Designing a minibinder against a Bradyrhizobium PepSY domain-containing protein

The target is a PepSY domain-containing protein from Bradyrhizobium, and the sequence used may be just one domain of it. The binding site spans helices, the loop between them and several strands. The binder is a helical minibinder of 74 residues.

Target sequence: MRVTAVAMLISTAASAATVAREDDRERRDAVRRAVEAGDVLPLSQILPRLRGRVAGDVTGIDVERQRGRWRYEFRVIGRDGRVREVYVDARSGEIERIEEK

Starting binder: QSSSESAAEEIELMLEEFADLIPAFRRLNRRLKRLKKQGKKAKGKVKRAKRQRQEFLKLFQQLLDEFQVAVRRL

All structures and outcomes here come from computer predictions of the complex, not from measurement. Each trial changes the parent, meaning the best design so far, and is compared with it. Changes are always in the binder.

Trial 1. Q: What does E66Q, in the binder's second helix, do? A: Predicted binding is essentially unchanged. Binder E66 rests against target P42 and L43 and hydrogen bonds to the backbone of L43 and S44. The neutral Q66 gives up the S44 bond but reaches target V35 and hydrogen bonds to target Y72, which binder Q62 releases. The gains and losses appear to cancel, and the starting design remains the parent.

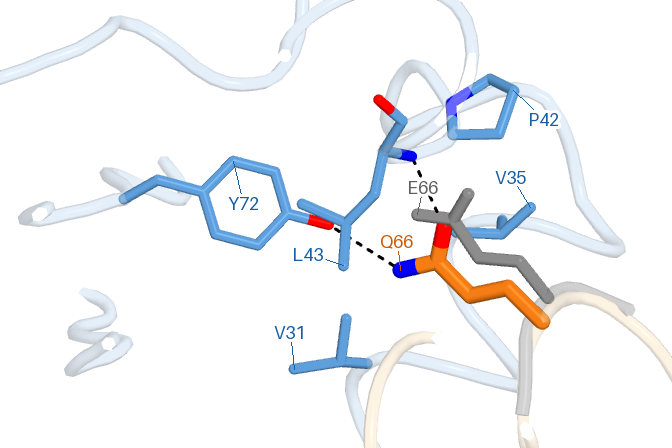
E66Q near target V35, P42, L43 and Y72, with the old side chain in gray, the new one in orange and target residues in blue. Each close-up shows one of several predicted models, with close polar atoms joined by dashes; some don't hold up in repeat predictions, and the text doesn't count them.

Trial 2. Q: How does the neighboring change D65W fare? A: It performs about as well as the parent in silico. Binder D65 forms a salt bridge with target R28, whereas the large indole of W65 lies against target R32, V35 and E36. Binder Q62 also loses its hydrogen bonds to target R27 and Y72. The new packing may offset the lost polar contacts, but the change is not kept.

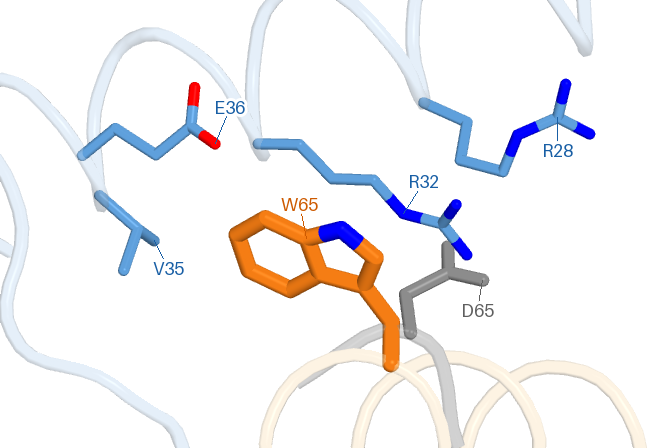
D65W beside target R28, R32, V35 and E36.

Trial 3. Q: What happens with L21E in the first helix and D65E in the second? A: Predicted binding is greatly reduced, and the model cannot place the binder reliably. In the parent, binder L21 only grazes target V58, while D65 pairs with target R28. D65E keeps its charge, so replacing the hydrophobic leucine is the more drastic step chemically, but this trial cannot separate the two.

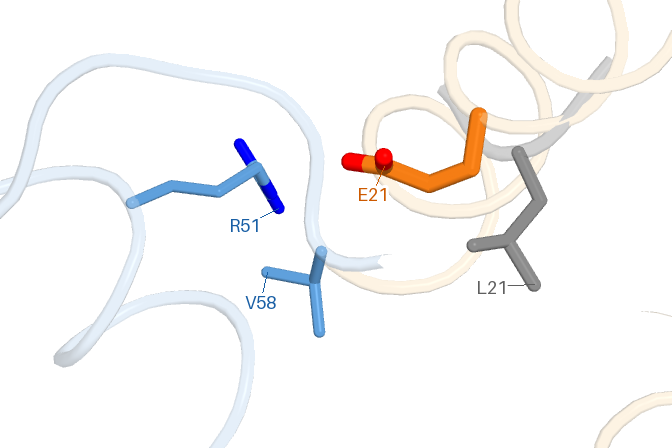
L21E, overlaid on the parent's pose, near target R51 and V58.

Trial 4. Q: What about A24L in the first helix together with E66R? A: The pair badly underperforms in silico, with no dependable docked arrangement. The parent's small A24 sits against target D57, where leucine may not fit. At binder position 66, arginine cannot accept hydrogen bonds from backbone amides as glutamate can. Either change could be responsible, and both are dropped.

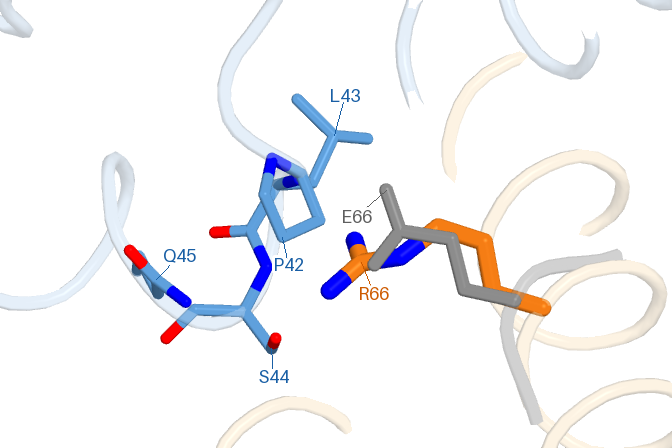
E66R, overlaid on the parent's pose, near target P42, L43, S44 and Q45.

Trial 5. Q: What follows from D20E in the first helix and E55D in the second? A: Predicted binding is improved. The longer binder E20 still lies against target R51 but lacks the salt bridge that D20 made. The shorter binder D55 keeps the salt bridge to target R75 and adds contact with target G60, while binder L59 gains target T59. A shorter acid may let the helix settle closer to this strand, though neither change is tested alone. Both pass into the new parent.

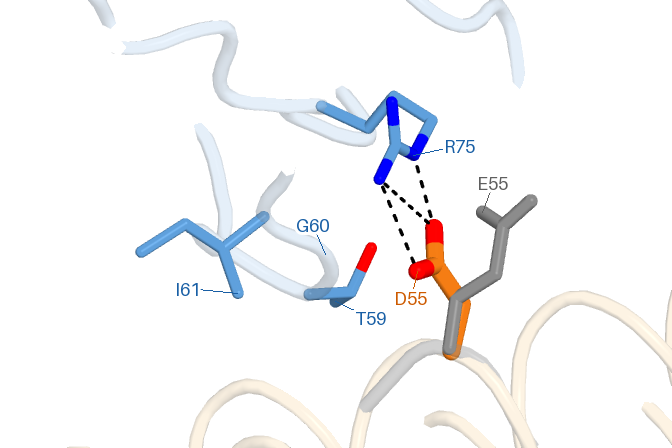
E55D beside target T59, G60, I61 and R75.

Trial 6. Q: How do F18W in the first helix and Q52K in the second affect the design? A: They are expected to reduce affinity sharply, and no trustworthy complex emerges. In the parent, binder F18 just brushes target V6, and Q52 rests on target I77. Tryptophan may crowd its surroundings, or lysine may be unwelcome on a strand that also carries target R75. The cause remains open, and the parent stays.

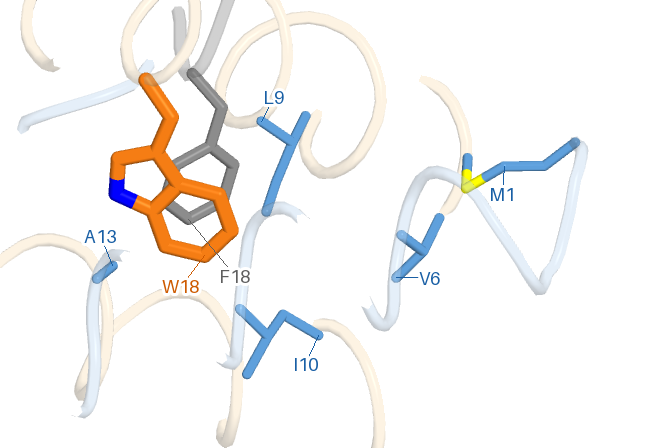
F18W near target M1, V6, L9 and I10.

Trial 7. Q: What is the effect of F56L with D65E, both in the second helix? A: The variant underperforms the parent in silico. Binder L56 keeps the phenylalanine's packing and backbone hydrogen bond with target T59. Binder E65 keeps the salt bridge to target R28 but comes near the similarly charged target D29. Binder L28 also loses target T59, and binder Q62 its bond to target Y72. Charge repulsion or the missing aromatic bulk could contribute, and neither change is kept.

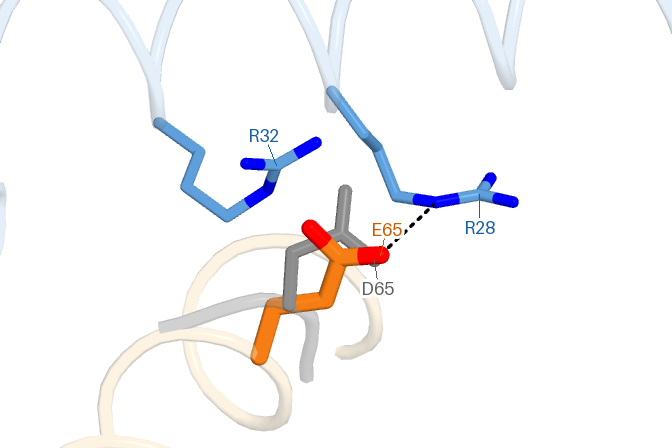
D65E beside target R28 and R32.

Trial 8. Q: What do E17W and R27M, both in the first helix, bring? A: Predicted binding is reduced by a wide margin. Binder W17 still lies on target L47 and P48 but cannot form the glutamate's salt bridge with target R51. Binder M27 makes no lasting contact, where arginine paired with target D57. Binder E20 picks up a salt bridge to R51, yet binder A24 and L28 lose target D57 and T59. The original charge pairs probably help hold this helix in place, although their separate roles are untested.

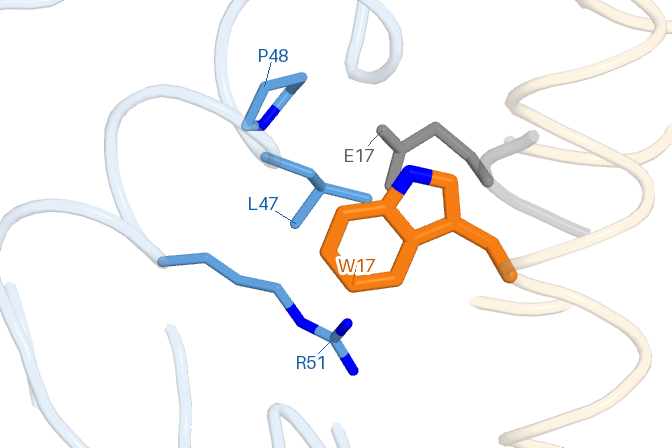
E17W beside target L47, P48 and R51.

Trial 9. Q: What does L21E do on its own? A: It is expected to reduce affinity greatly. Binder E21 gains a salt bridge with target R51 in place of leucine's faint contact with target V58, but the binder shifts. Binder L59 loses target T59, and binder E66 loses the backbone of target S44. The leucine may support the binder's own core, where a charge would be costly. This change could also suffice to explain trial 3, though the parent there was different.

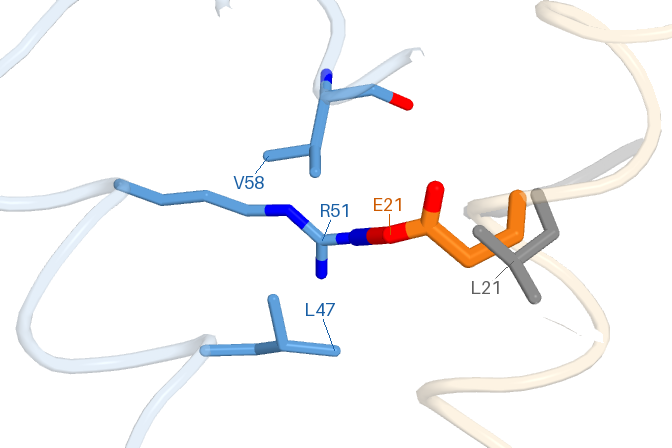
L21E near target L47, R51 and V58.

Trial 10. Q: How does I22L in the first helix fare alongside D55A? A: This variant falls far short of the parent in silico, and its position on the target is uncertain. The parent's I22 touches target M1 and L9, and its D55 meets target G60 and R75. Alanine cannot make the salt bridge with R75, which is a plausible cause, but the different branching of leucine may matter too. Both changes are discarded.

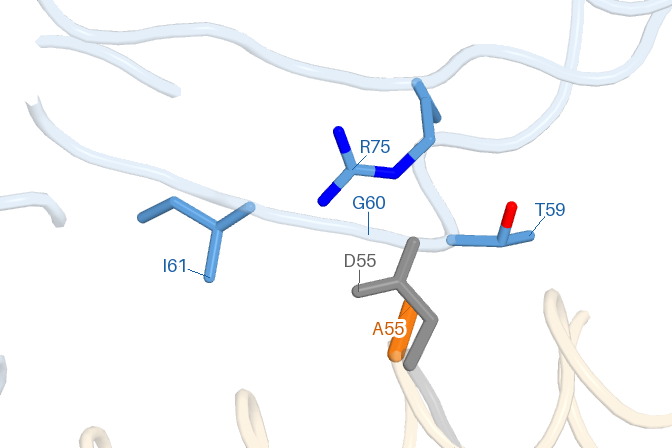
D55A, overlaid on the parent's pose, near target T59, G60, I61 and R75.

Trial 11. Q: What happens with F18Q alone? A: Predicted binding is strongly reduced. Binder F18 has only a glancing contact with target V6, and Q18 has no consistent partner on the target. Even so, the binder moves, and its K58 and E66 lose target D24 and the backbone of target S44, respectively. Phenylalanine may brace the helices from within. Since the variant containing F18W also does poorly, both its size and its hydrophobicity may count.

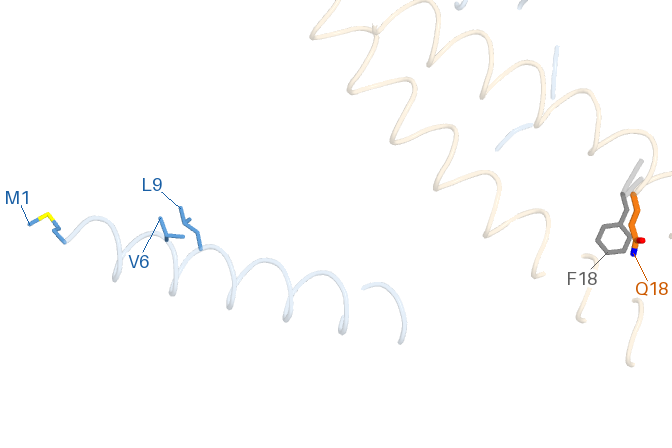
F18Q near target M1, V6 and L9.

Trial 12. Q: What comes of Q62K in the second helix? A: A large reduction in affinity is expected. Binder Q62 touches target L43 and hydrogen bonds to target R27 and Y72. K62 lies against target L43 and I61 but makes neither bond, and binder K58 and Q61 lose target D24 and R28. Other variants shed those hydrogen bonds without harm, so the likelier problem is a positive charge among hydrophobic residues and near target arginines. Glutamine stays.

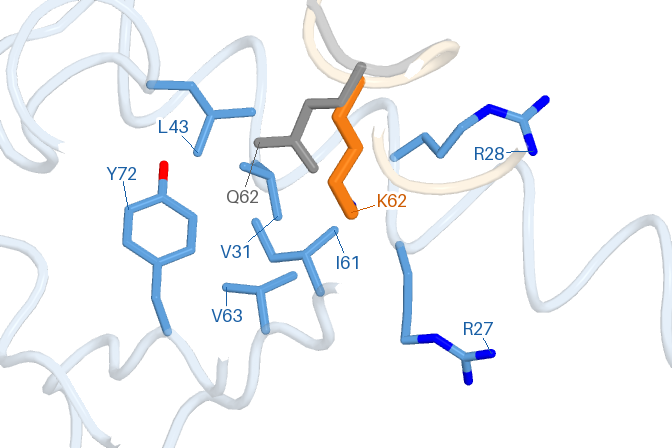
Q62K among target R27, R28, L43, I61 and Y72.

Trial 13. Q: How does R31T, in the first helix, compare with the parent? A: It underperforms in silico. Binder R31 makes only slight contact with target I77. T31 touches target R79 instead, and binder Q52 loses its contact with I77. Threonine is less suited to helices and may disturb this edge of the interface, but the contacts offer only a partial explanation.

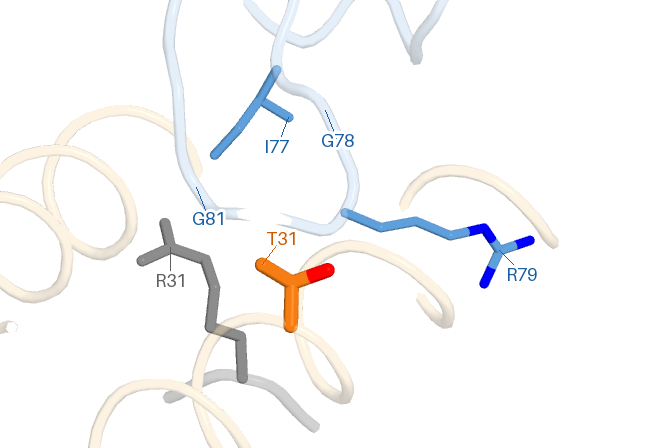
R31T near target I77, G78, R79 and G81.

Trial 14. Q: What is the result of D55E with K58A, both in the second helix? A: Predicted binding is reduced. Binder E55 keeps the salt bridge with target R75 but lacks aspartate's contact with target G60. Binder A58 no longer reaches target D24 as lysine does, and binder L63 loses target L43. The result fits a preference for aspartate at position 55, but losing the lysine could equally explain it. The parent stays.

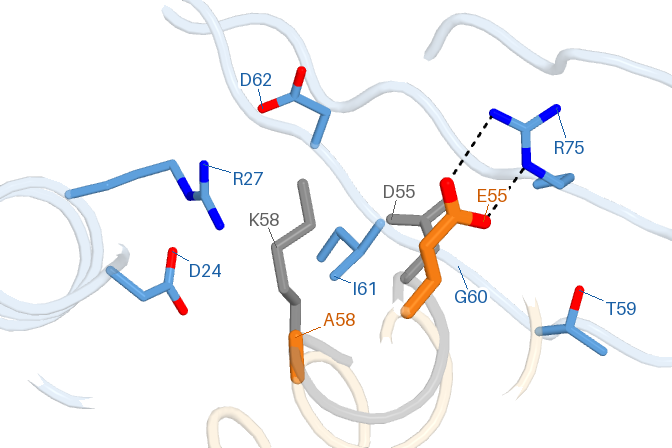
D55E and K58A near target D24, G60, D62 and R75.

Trial 15. Q: What does E66Q do in the parent that carries D20E and E55D? A: It outperforms that parent in silico. Binder Q66 gives up target P42 and the S44 backbone, keeps its hold on target L43, adds contact with target V35 and takes over the Y72 hydrogen bond from binder Q62. Binder E10, Q62 and V69 gain contacts with target P42, I61 and E36, respectively. A neutral amide may suit this partly hydrophobic patch. Its own contacts resemble those in trial 1, so the different outcome may depend on the surrounding design. E66Q joins the parent.

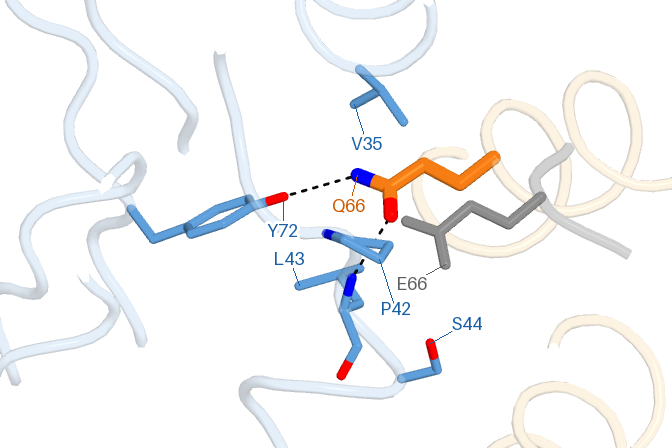
E66Q among target V35, P42, L43, S44 and Y72.

Trial 16. Q: What about S2Q, in the loop at the binder's N-terminus? A: Predicted binding stays about the same. Neither serine nor glutamine contacts the target consistently, so little effect is unsurprising. Binder D55 gains some packing against target R75, with no evident benefit, and the change is not kept.

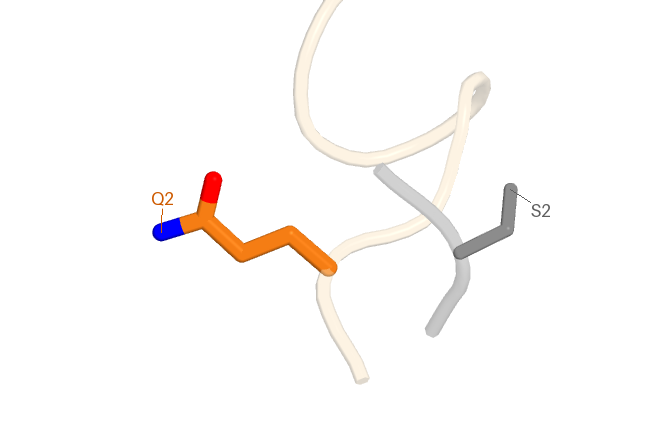
S2Q, with no target residue close enough to be drawn.

Trial 17. Q: How do Q52T and Q61P, both in the second helix, fare? A: Together they are expected to reduce affinity severely. Binder position 52 moves its contact from target I77 to T59, and P61 retains little of glutamine's contact with target R28. Binder L59 loses target T59, and binder R73 loses the backbone of target E36. Proline cannot donate a backbone hydrogen bond and may bend the helix, though Q52T could share the blame.

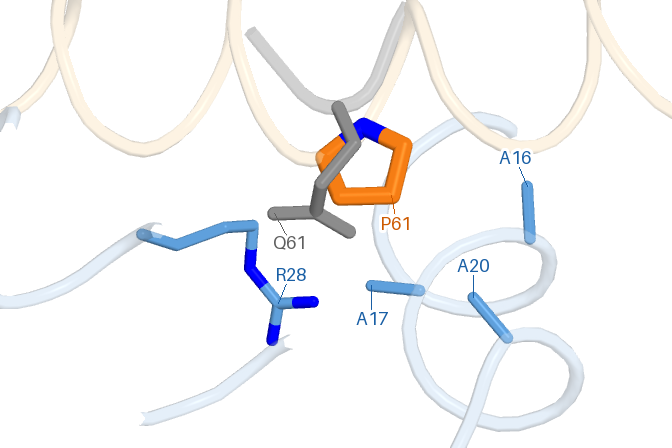
Q61P near target A16, A17, A20 and R28.

Trial 18. Q: What happens when L28Y in the first helix accompanies D55E? A: The variant heavily underperforms in silico. Binder Y28 only skims target T59, where leucine sits firmly, and binder E55 lacks the salt bridge to target R75. Binder A24, Q52 and L59 lose target D57, I77 and T59, respectively. Glutamate can reach R75 in other designs, so the bulky tyrosine may be pushing the binder off the strands, but it is not tested alone. Neither change is kept.

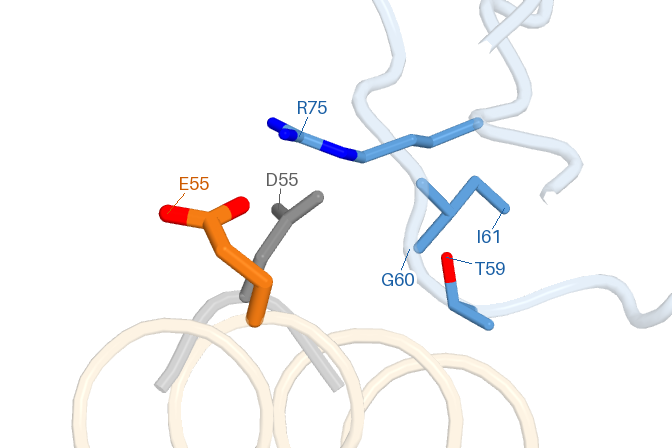
D55E near target T59, G60, I61 and R75.

The best design overall comes from trial 15 and carries D20E, E55D and E66Q. Its modelled interface is confident, and its predicted binding is greatly improved over the start.

Final binder: QSSSESAAEEIELMLEEFAELIPAFRRLNRRLKRLKKQGKKAKGKVKRAKRQRQDFLKLFQQLLDQFQVAVRRL

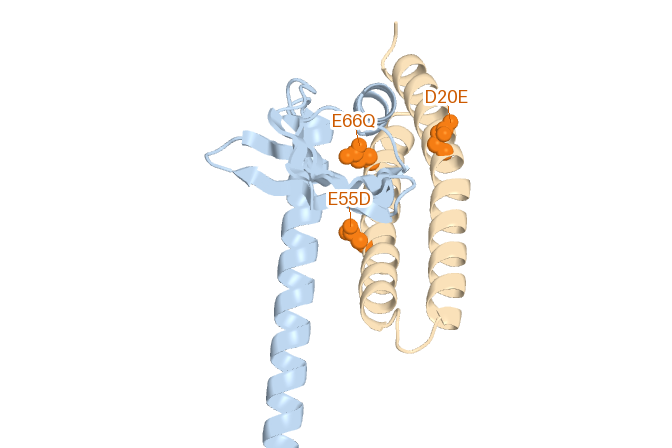
The final complex, with the target in pale blue, the binder in pale orange and the side chains that differ from the start as orange spheres.

For this target, the predictions favor a hydrophobic center surrounded by complementary charges. Binder L28, F56, L59 and L63 cover target V58, T59, I61 and L43, with F56 also making a backbone hydrogen bond to T59. Neutral glutamines at binder positions 62 and 66 suit the patch around target L43, and Q66 bonds to the L43 backbone and to target Y72. Around this center, binder E17, D55 and D65 pair with target R51, R75 and R28, and binder R27 pairs with target D57. The best design combines the longer acid at position 20 with the shorter one at 55, while position 65 also tolerates tryptophan.

The predictions also favor keeping binder F18, L21 and R31, although they make little contact with the target. They disfavor glutamine at 18, glutamate at 21, threonine at 31 and lysine at 62. Less certainly, because these changes are tried only in pairs, they argue against more bulk at 24 or 28, proline in the second helix and removal of the charges at 17, 27 or 55.